The starting design is a 66-residue minibinder that rests two helices and two short strands against platelet-activating factor acetylhydrolase from Actinomycetes. All structures and effects described here are computed predictions, and real binding may differ.

Target sequence: MLNHLTGPEPKWCGAGLIDPPRIAMAGHSIGGASAIPAMLADPRIRAGIDIDGTSEDPIPDGRALSRPFLFLGKTATYTPGSGRPETISWENGWKHLSGWKRWPLVTGVVHQSFTDLVLLGDQLGLDFGAEQPGTRTVAITRAYVRAFFDQHLRHRPHPVLDRPSPRYPEVLFCSVEPPSCQ

Starting binder: MSLAEKQLQETRENAERVVKALMEKRGYTEAEAREAAANALFAQDSDDRYEVHPSEGGFSRLTPKN

Predicted starting complex, target first:
């Protein structure tokens, strides 16, 4: 029987076994829209992703988030400079991000393409209006989410997060000033 | 209705379409169909190297599994 909690040296009991939690968040839709406010309120969240989520809540002037943040969305809604209220939401959030940040957009997808619901829908013959098959769009979503967490929680660089990849031609990388997506 | 509420309504409508189709085409009970649709709506790390912690507000907190 291991009596590690009552061992002969109490200092080893906690110090060598307890690391600070490496917490990140990701959310789709309204859950994604909550990511920046949640990170501002909770410094334990070390990185975050907003997947296709629009927030109308203002971020107070003078607040900045220096921890890594990723916007992942669809071109139809979040192309910078479009003037859409959803795009303006992301442009406003973007200017409060002072650290590592990226704005990849996926072509030919719909709001649900970032969830496994499209896998079920495709198998059931439902049309959600996407140009890409659900197996493809889910694979893209998982690849970028996994790469982001590997890079920022496990410190393993992933160049797919920095620039367009021939492996994922559906994914464009956007800038806000000047607005463009490549 | 706010932009966030419109996105949530779109999600709910699509989820209900899946629930109905699972029941009609795959013989799921309503409880089984709703569980499958709910699980499909959460972001999941398919790699299983990350533990997913659902929370209120429709977001997930993820931690490495070691």
């Amino acid at each position: 029987m291991l009596n590690h909690l009552t061992g002969p040296e109490p200092k080893w009991c906690g110090a060598g076994l307890i690391d600070p939690p490496r917490i990140a968040m990701a959310g789709h839709s309204i859950g994604g829209a909550s990511a920046i406010p949640a990170m501002l309120a909770d410094p334990r969240i070390r990185a975050g992703i907003d997947i296709d989520g629009t927030s109308e809540d203002p971020i107070p002037d003078g607040r900045a988030l220096s921890r890594p943040f990723l916007f992942l969305g669809k071109t139809a809604t979040y192309t910078p400079g479009s003037g859409r209220p959803e795009t303006i939401s992301w442009e406003n959030g973007w200017k409060h991000l002072s650290g590592w940040k990226r704005w990849p957009l996926v072509t030919g997808v719909v709001h649900q393409s970032f969830t496994d619901l499209v896998l079920l829908g495709d198998q059931l013959g439902l049309d959600f209006g996407a140009e890409q098959p659900g197996t493809r769009t889910v694979a893209i979503t998982r690849a970028y989410v996994r790469a982001f967490f590997d890079q920022h929680l496990r410190h393993r660089p992933h160049p797919v997060l920095d620039r367009p990849s021939p492996r994922y031609p559906e994914v464009l990388f956007c800038s806000v000033e000047p607005p463009s997506c490549q | 209705m706010s932009l966030a509420e419109k996105q949530l309504q779109e999600t709910r409508e699509n989820a209900e379409r899946v629930v109905k189709a699972l029941m009609e085409k795959r013989g799921y009970t309503e409880a089984e169909a709703r569980e499958a649709a709910a699980n499909a709506l959460f972001a999941q790390d398919s790699d299983d190297r990350y533990e997913v912690h659902p929370s209120e507000g429709g977001f997930s907190r993820l931690t490495p599994k070691n």

The binder's first helix runs from a polar patch around target T54 and H111 to a hydrophobic one formed by target L117, L120 and L124. Its second helix meets target D116, the following loop faces target R146, and its second strand pairs with the backbone of target A24 and A26. Residues belong to the binder unless marked as the target's.

We begin with two swaps, R to D at position 49 and S to G at position 60, and the ranking is about the same. Residue 49 trades a salt bridge with target D150 for one with target R154, so either charge finds a partner. Residue 60 bonds to target A26 through its backbone, which glycine preserves. The start remains the running best.

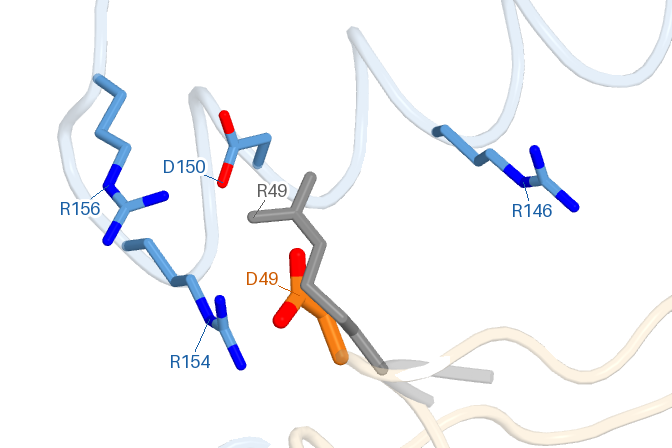
R to D at position 49 near target D150 and R154, with the old side chain gray, the new one orange and target residues blue. The close-ups each come from a single predicted structure, whose polar contacts are dashed; the discussion ignores those that don't recur across predictions.

With D to F at position 45 and F to P at position 59, predicted affinity rises. D45 has no stable partner, whereas F45 lies against target A26, G27 and I51. P59 keeps target M25 and exchanges target G31 for S34 and A35. Covering nonpolar surface with a ring plausibly helps, though neither swap is tested alone. This becomes the running best.

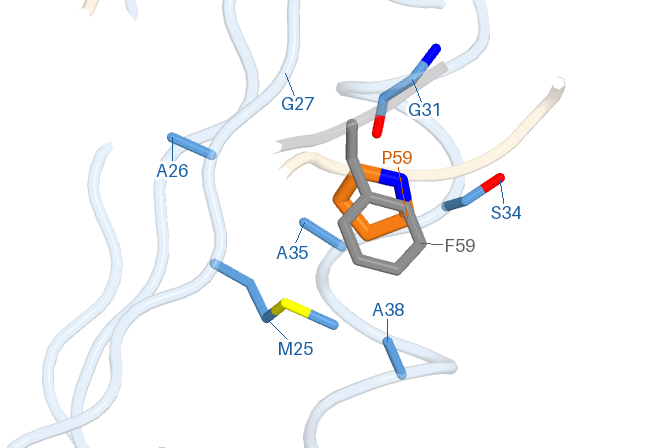
F to P at position 59, beside target M25, G31, S34 and A35.

Next come V to Y at position 18 and R to Y at position 61, and the variant ranks far worse. Y18 reaches beyond target L117 and L120, while E10 and T11 lose target H111 and Q112, suggesting that the larger ring displaces the helix. Y61 also gives up the salt bridge to target D42.

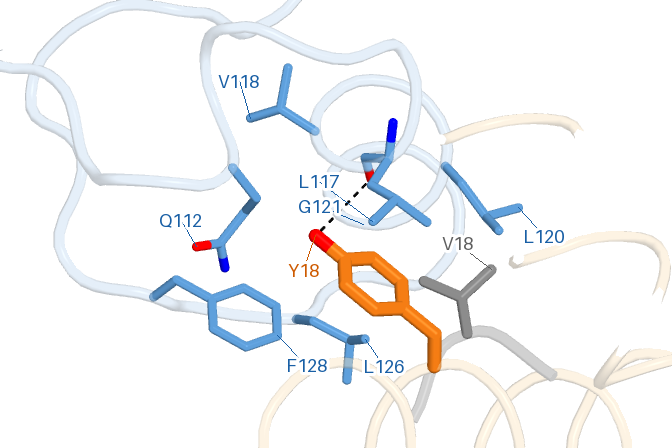
V to Y at position 18, among target L117, L120, L126 and F128.

Swapping L to F at position 3 and A to G at position 4 leaves predicted affinity essentially level. F3 covers much the same surface as leucine, adding target E56. G4 loses its packing against target I30 and E56 but makes a backbone hydrogen bond to the latter.

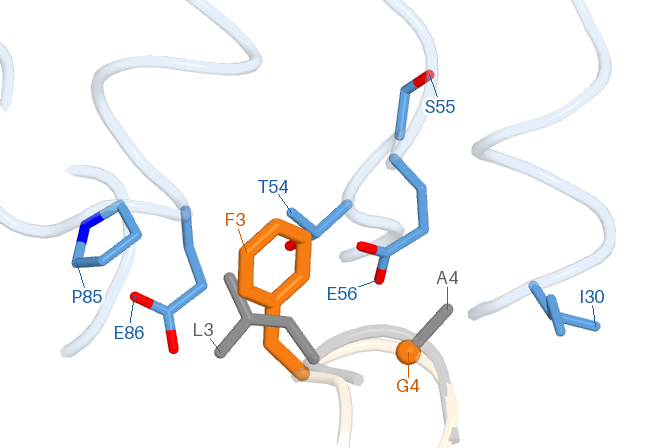
L to F at position 3 and A to G at position 4, near target I30, E56 and P85.

For Q to I at position 44 with G to D at position 57, the predicted effect is neutral. Isoleucine keeps target T141 and replaces target T115 with F114, V138 and R142, while residue 57 stays peripheral. Touching more residues does not by itself improve a design.

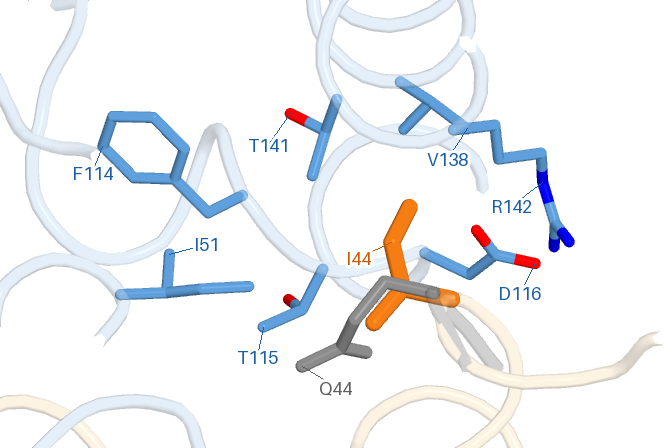
Q to I at position 44, beside target F114, V138, T141 and R142.

A variant carrying A to R at position 40 and Q to D at position 44 ranks alongside the running best. R40 keeps the backbone bond to target D116, adds one to target L117 and reaches target L120. D44 trades its packing for a backbone bond to target R142. Gains and losses may cancel.

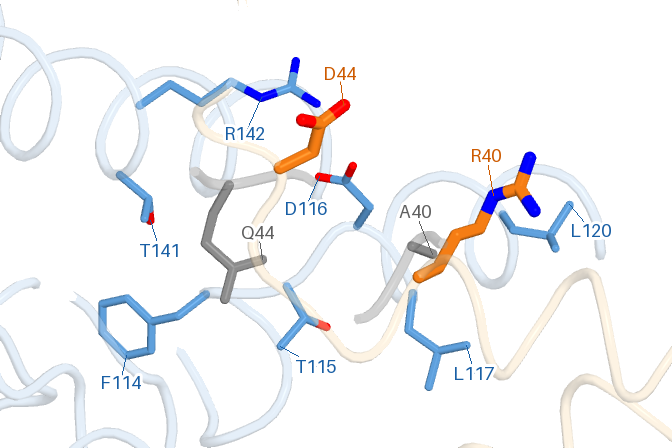
A to R at position 40 and Q to D at position 44, near target D116, L117 and R142.

Q to P at position 44 and E to P at position 56 make little difference to the ranking. P44 sits against target F114 and T115, leaving target T141, and residue 56 has no lasting contact in either form. Position 44 appears to accept very different side chains.

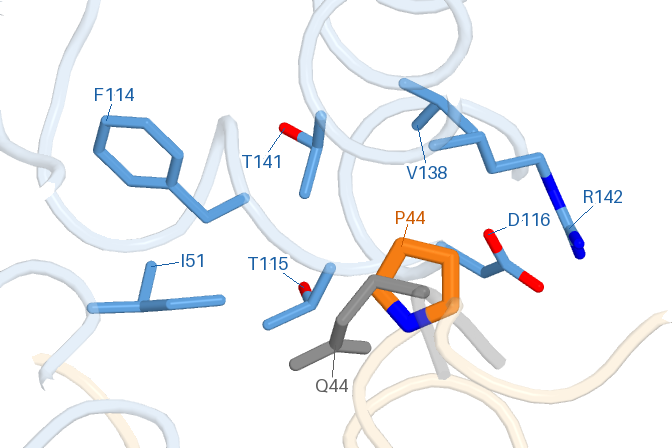
Q to P at position 44, beside target F114, T115 and T141.

Now take A to N at position 43 and L to V at position 62: the predicted effect is positive. Where alanine simply rests on target D116, asparagine hydrogen-bonds to it, and its backbone bonds to target R142. V62 retains leucine's contacts with target A24 and F149. Nearby, D48 gains a salt bridge to target R146. The added polar contacts may explain the gain, but the credit belongs to the pair, and both swaps join the running best.

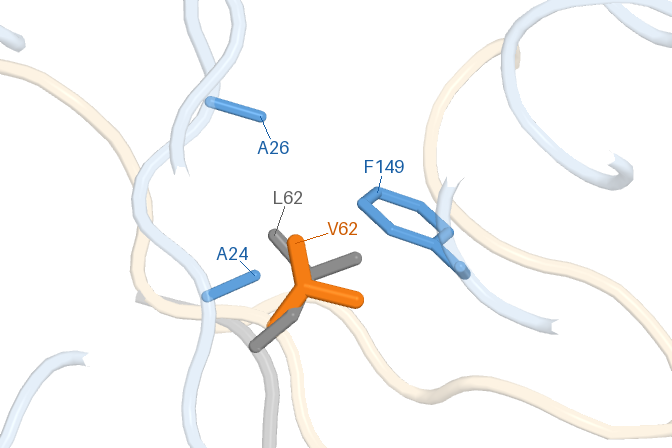
L to V at position 62, with target A24, A26 and F149.

On swapping D to Q at position 47 and D to W at position 48, predicted affinity falls sharply. Both aspartates form salt bridges with target R146, which their neutral replacements only graze. R49 also loses its bridge to target D150. Negative charge facing target R146 seems important.

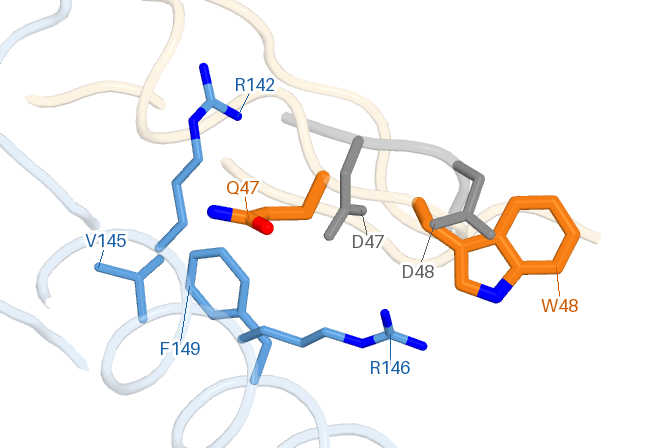
D to Q at position 47 and D to W at position 48, near target R142 and R146.

The ranking holds steady with R to K at position 61 and N to Y at position 66. Lysine still lies along target I23 and M25 but lacks the bridge to target D42, which therefore looks dispensable. Y66 replaces a side-chain hydrogen bond to target R154 with packing and a backbone bond.

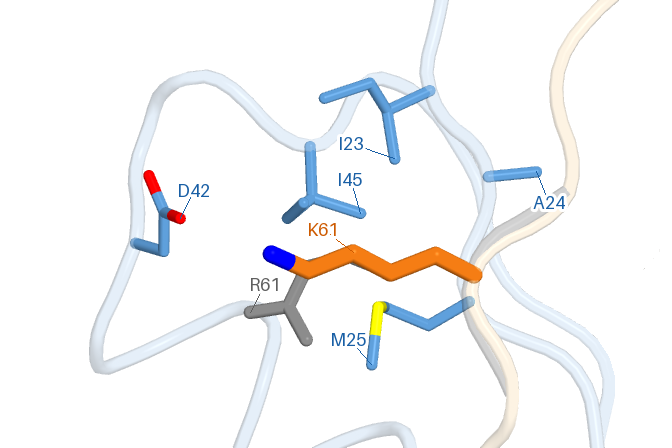
R to K at position 61, beside target I23, M25 and D42.

Combining Q to H at position 7 with Q to A at position 44 gives a variant that ranks worse. Histidine bonds to target T54 and H111 but loses glutamine's bonds to target Y78 and the target D52 backbone. A44 loses a bond to the target F114 backbone. Given the earlier tolerance at 44, position 7 is the likelier cause.

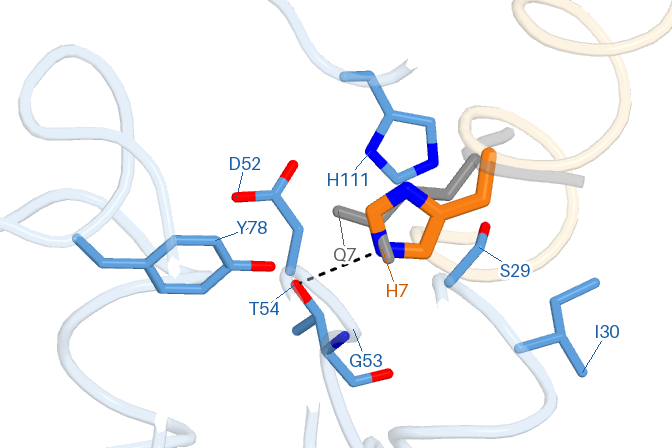
Q to H at position 7, among target D52, T54, Y78 and H111.

The predicted effect of A to L at position 15 and A to W at position 37 is negative. Both alanines just brush target L117. W37 now presses against it, while L15 finds no stable partner. E10 and T11 lose their packing on target H111 and Q112, so the added bulk may shift the first helix.

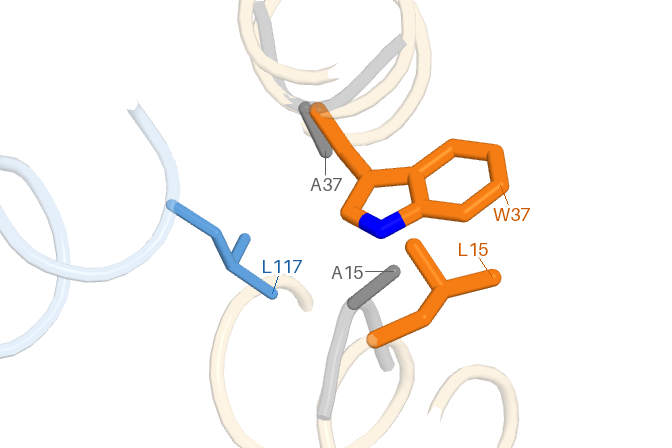
A to W at position 37 and A to L at position 15, with target L117.

With A to Q at position 40 and G to D at position 57, predicted affinity falls. Q40 keeps alanine's contacts and adds a backbone bond to target L117, residue 57 still skims target S34, and N43 loses its bond to target D116. The contacts offer no clear explanation, particularly as R40 and D57 each appear in a neutral variant.

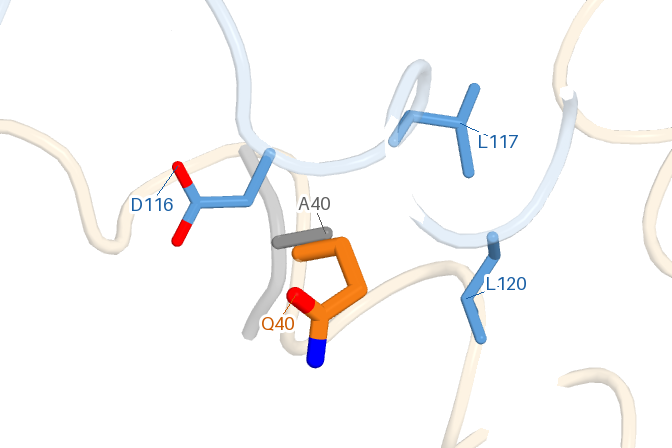
A to Q at position 40, beside target D116, L117 and L120.

Pair A to F at position 21 with A to Y at position 40, and the design ranks far worse. Both rings keep the alanines' partners, with Y40 also reaching target L120. However, K25 and R26 lose their hydrogen bonds to the backbone of target L124 and Q123. The rings may prop that end of the helix away.

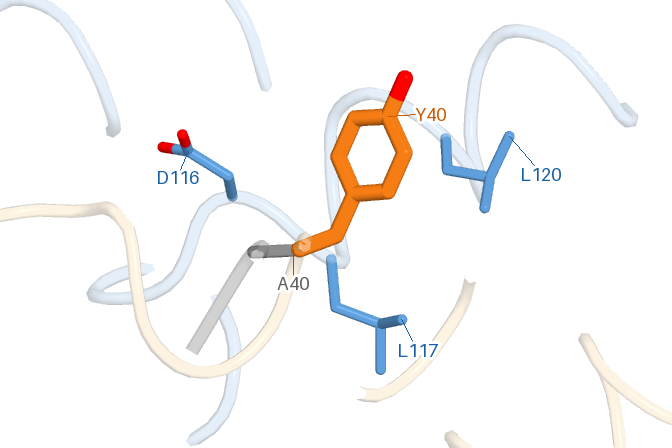
A to Y at position 40, beside target D116, L117 and L120.

N to M at position 14 together with F to Q at position 45 has a negative predicted effect. M14 touches target Q112 and F128 as asparagine does. Q45, though, loses the ring's hold on target A26, G27, I51 and V145, and N43 loses its hydrogen bonds. This supports a need for nonpolar packing at 45, without isolating it.

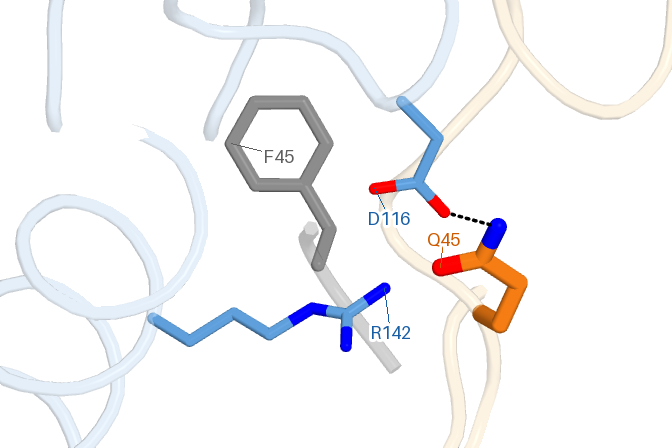
F to Q at position 45 near target D116 and R142, with the old binder overlaid on the new pose.

After Y to M at position 28 and N to R at position 43, predicted affinity is about unchanged. Residue 28 has no consistent target contact either way. R43 keeps the backbone bond to target R142 and leans on target D116 without hydrogen-bonding to it, so losing that bond alone probably does not explain the earlier declines.

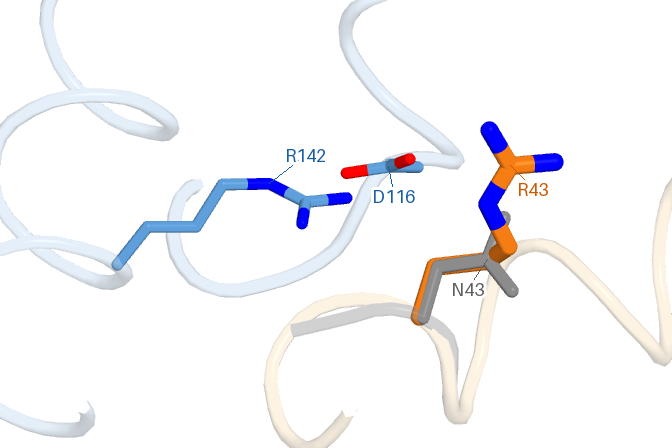
N to R at position 43, with target D116 and R142.

The best design overall carries A to N at position 43, D to F at position 45, F to P at position 59 and L to V at position 62. It ranks far better than the start, and its interface is predicted with confidence.

Its sequence: MSLAEKQLQETRENAERVVKALMEKRGYTEAEAREAAANALFNQFSDDRYEVHPSEGGPSRVTPKN

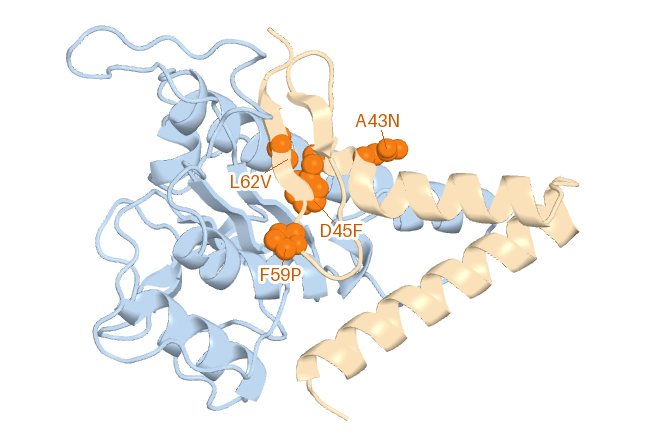
The whole final complex, with the target pale blue, the binder pale orange and side chains that differ from the start as orange spheres.

Against this target, the predictions favor a hydrophobic ring at position 45 to cover target A26, G27 and I51, acidic residues at 47 and 48 facing target R146, and glutamine at 7 to bond with target D52, T54 and Y78. The best design also has asparagine at 43, proline at 59 and valine at 62, and keeps its strand paired with target A24 and A26. Because the swaps come in pairs, each single-position preference is an inference.

Positions 3, 44 and 49 look permissive. Around the target's L117 to L124 patch, the predictions favor compact nonpolar residues: valine at 18 and alanine at 15, 21, 37 and 40, although arginine at 40 is tolerated in one pairing. They argue against adding large rings there, removing both acids opposite target R146, or making position 45 polar.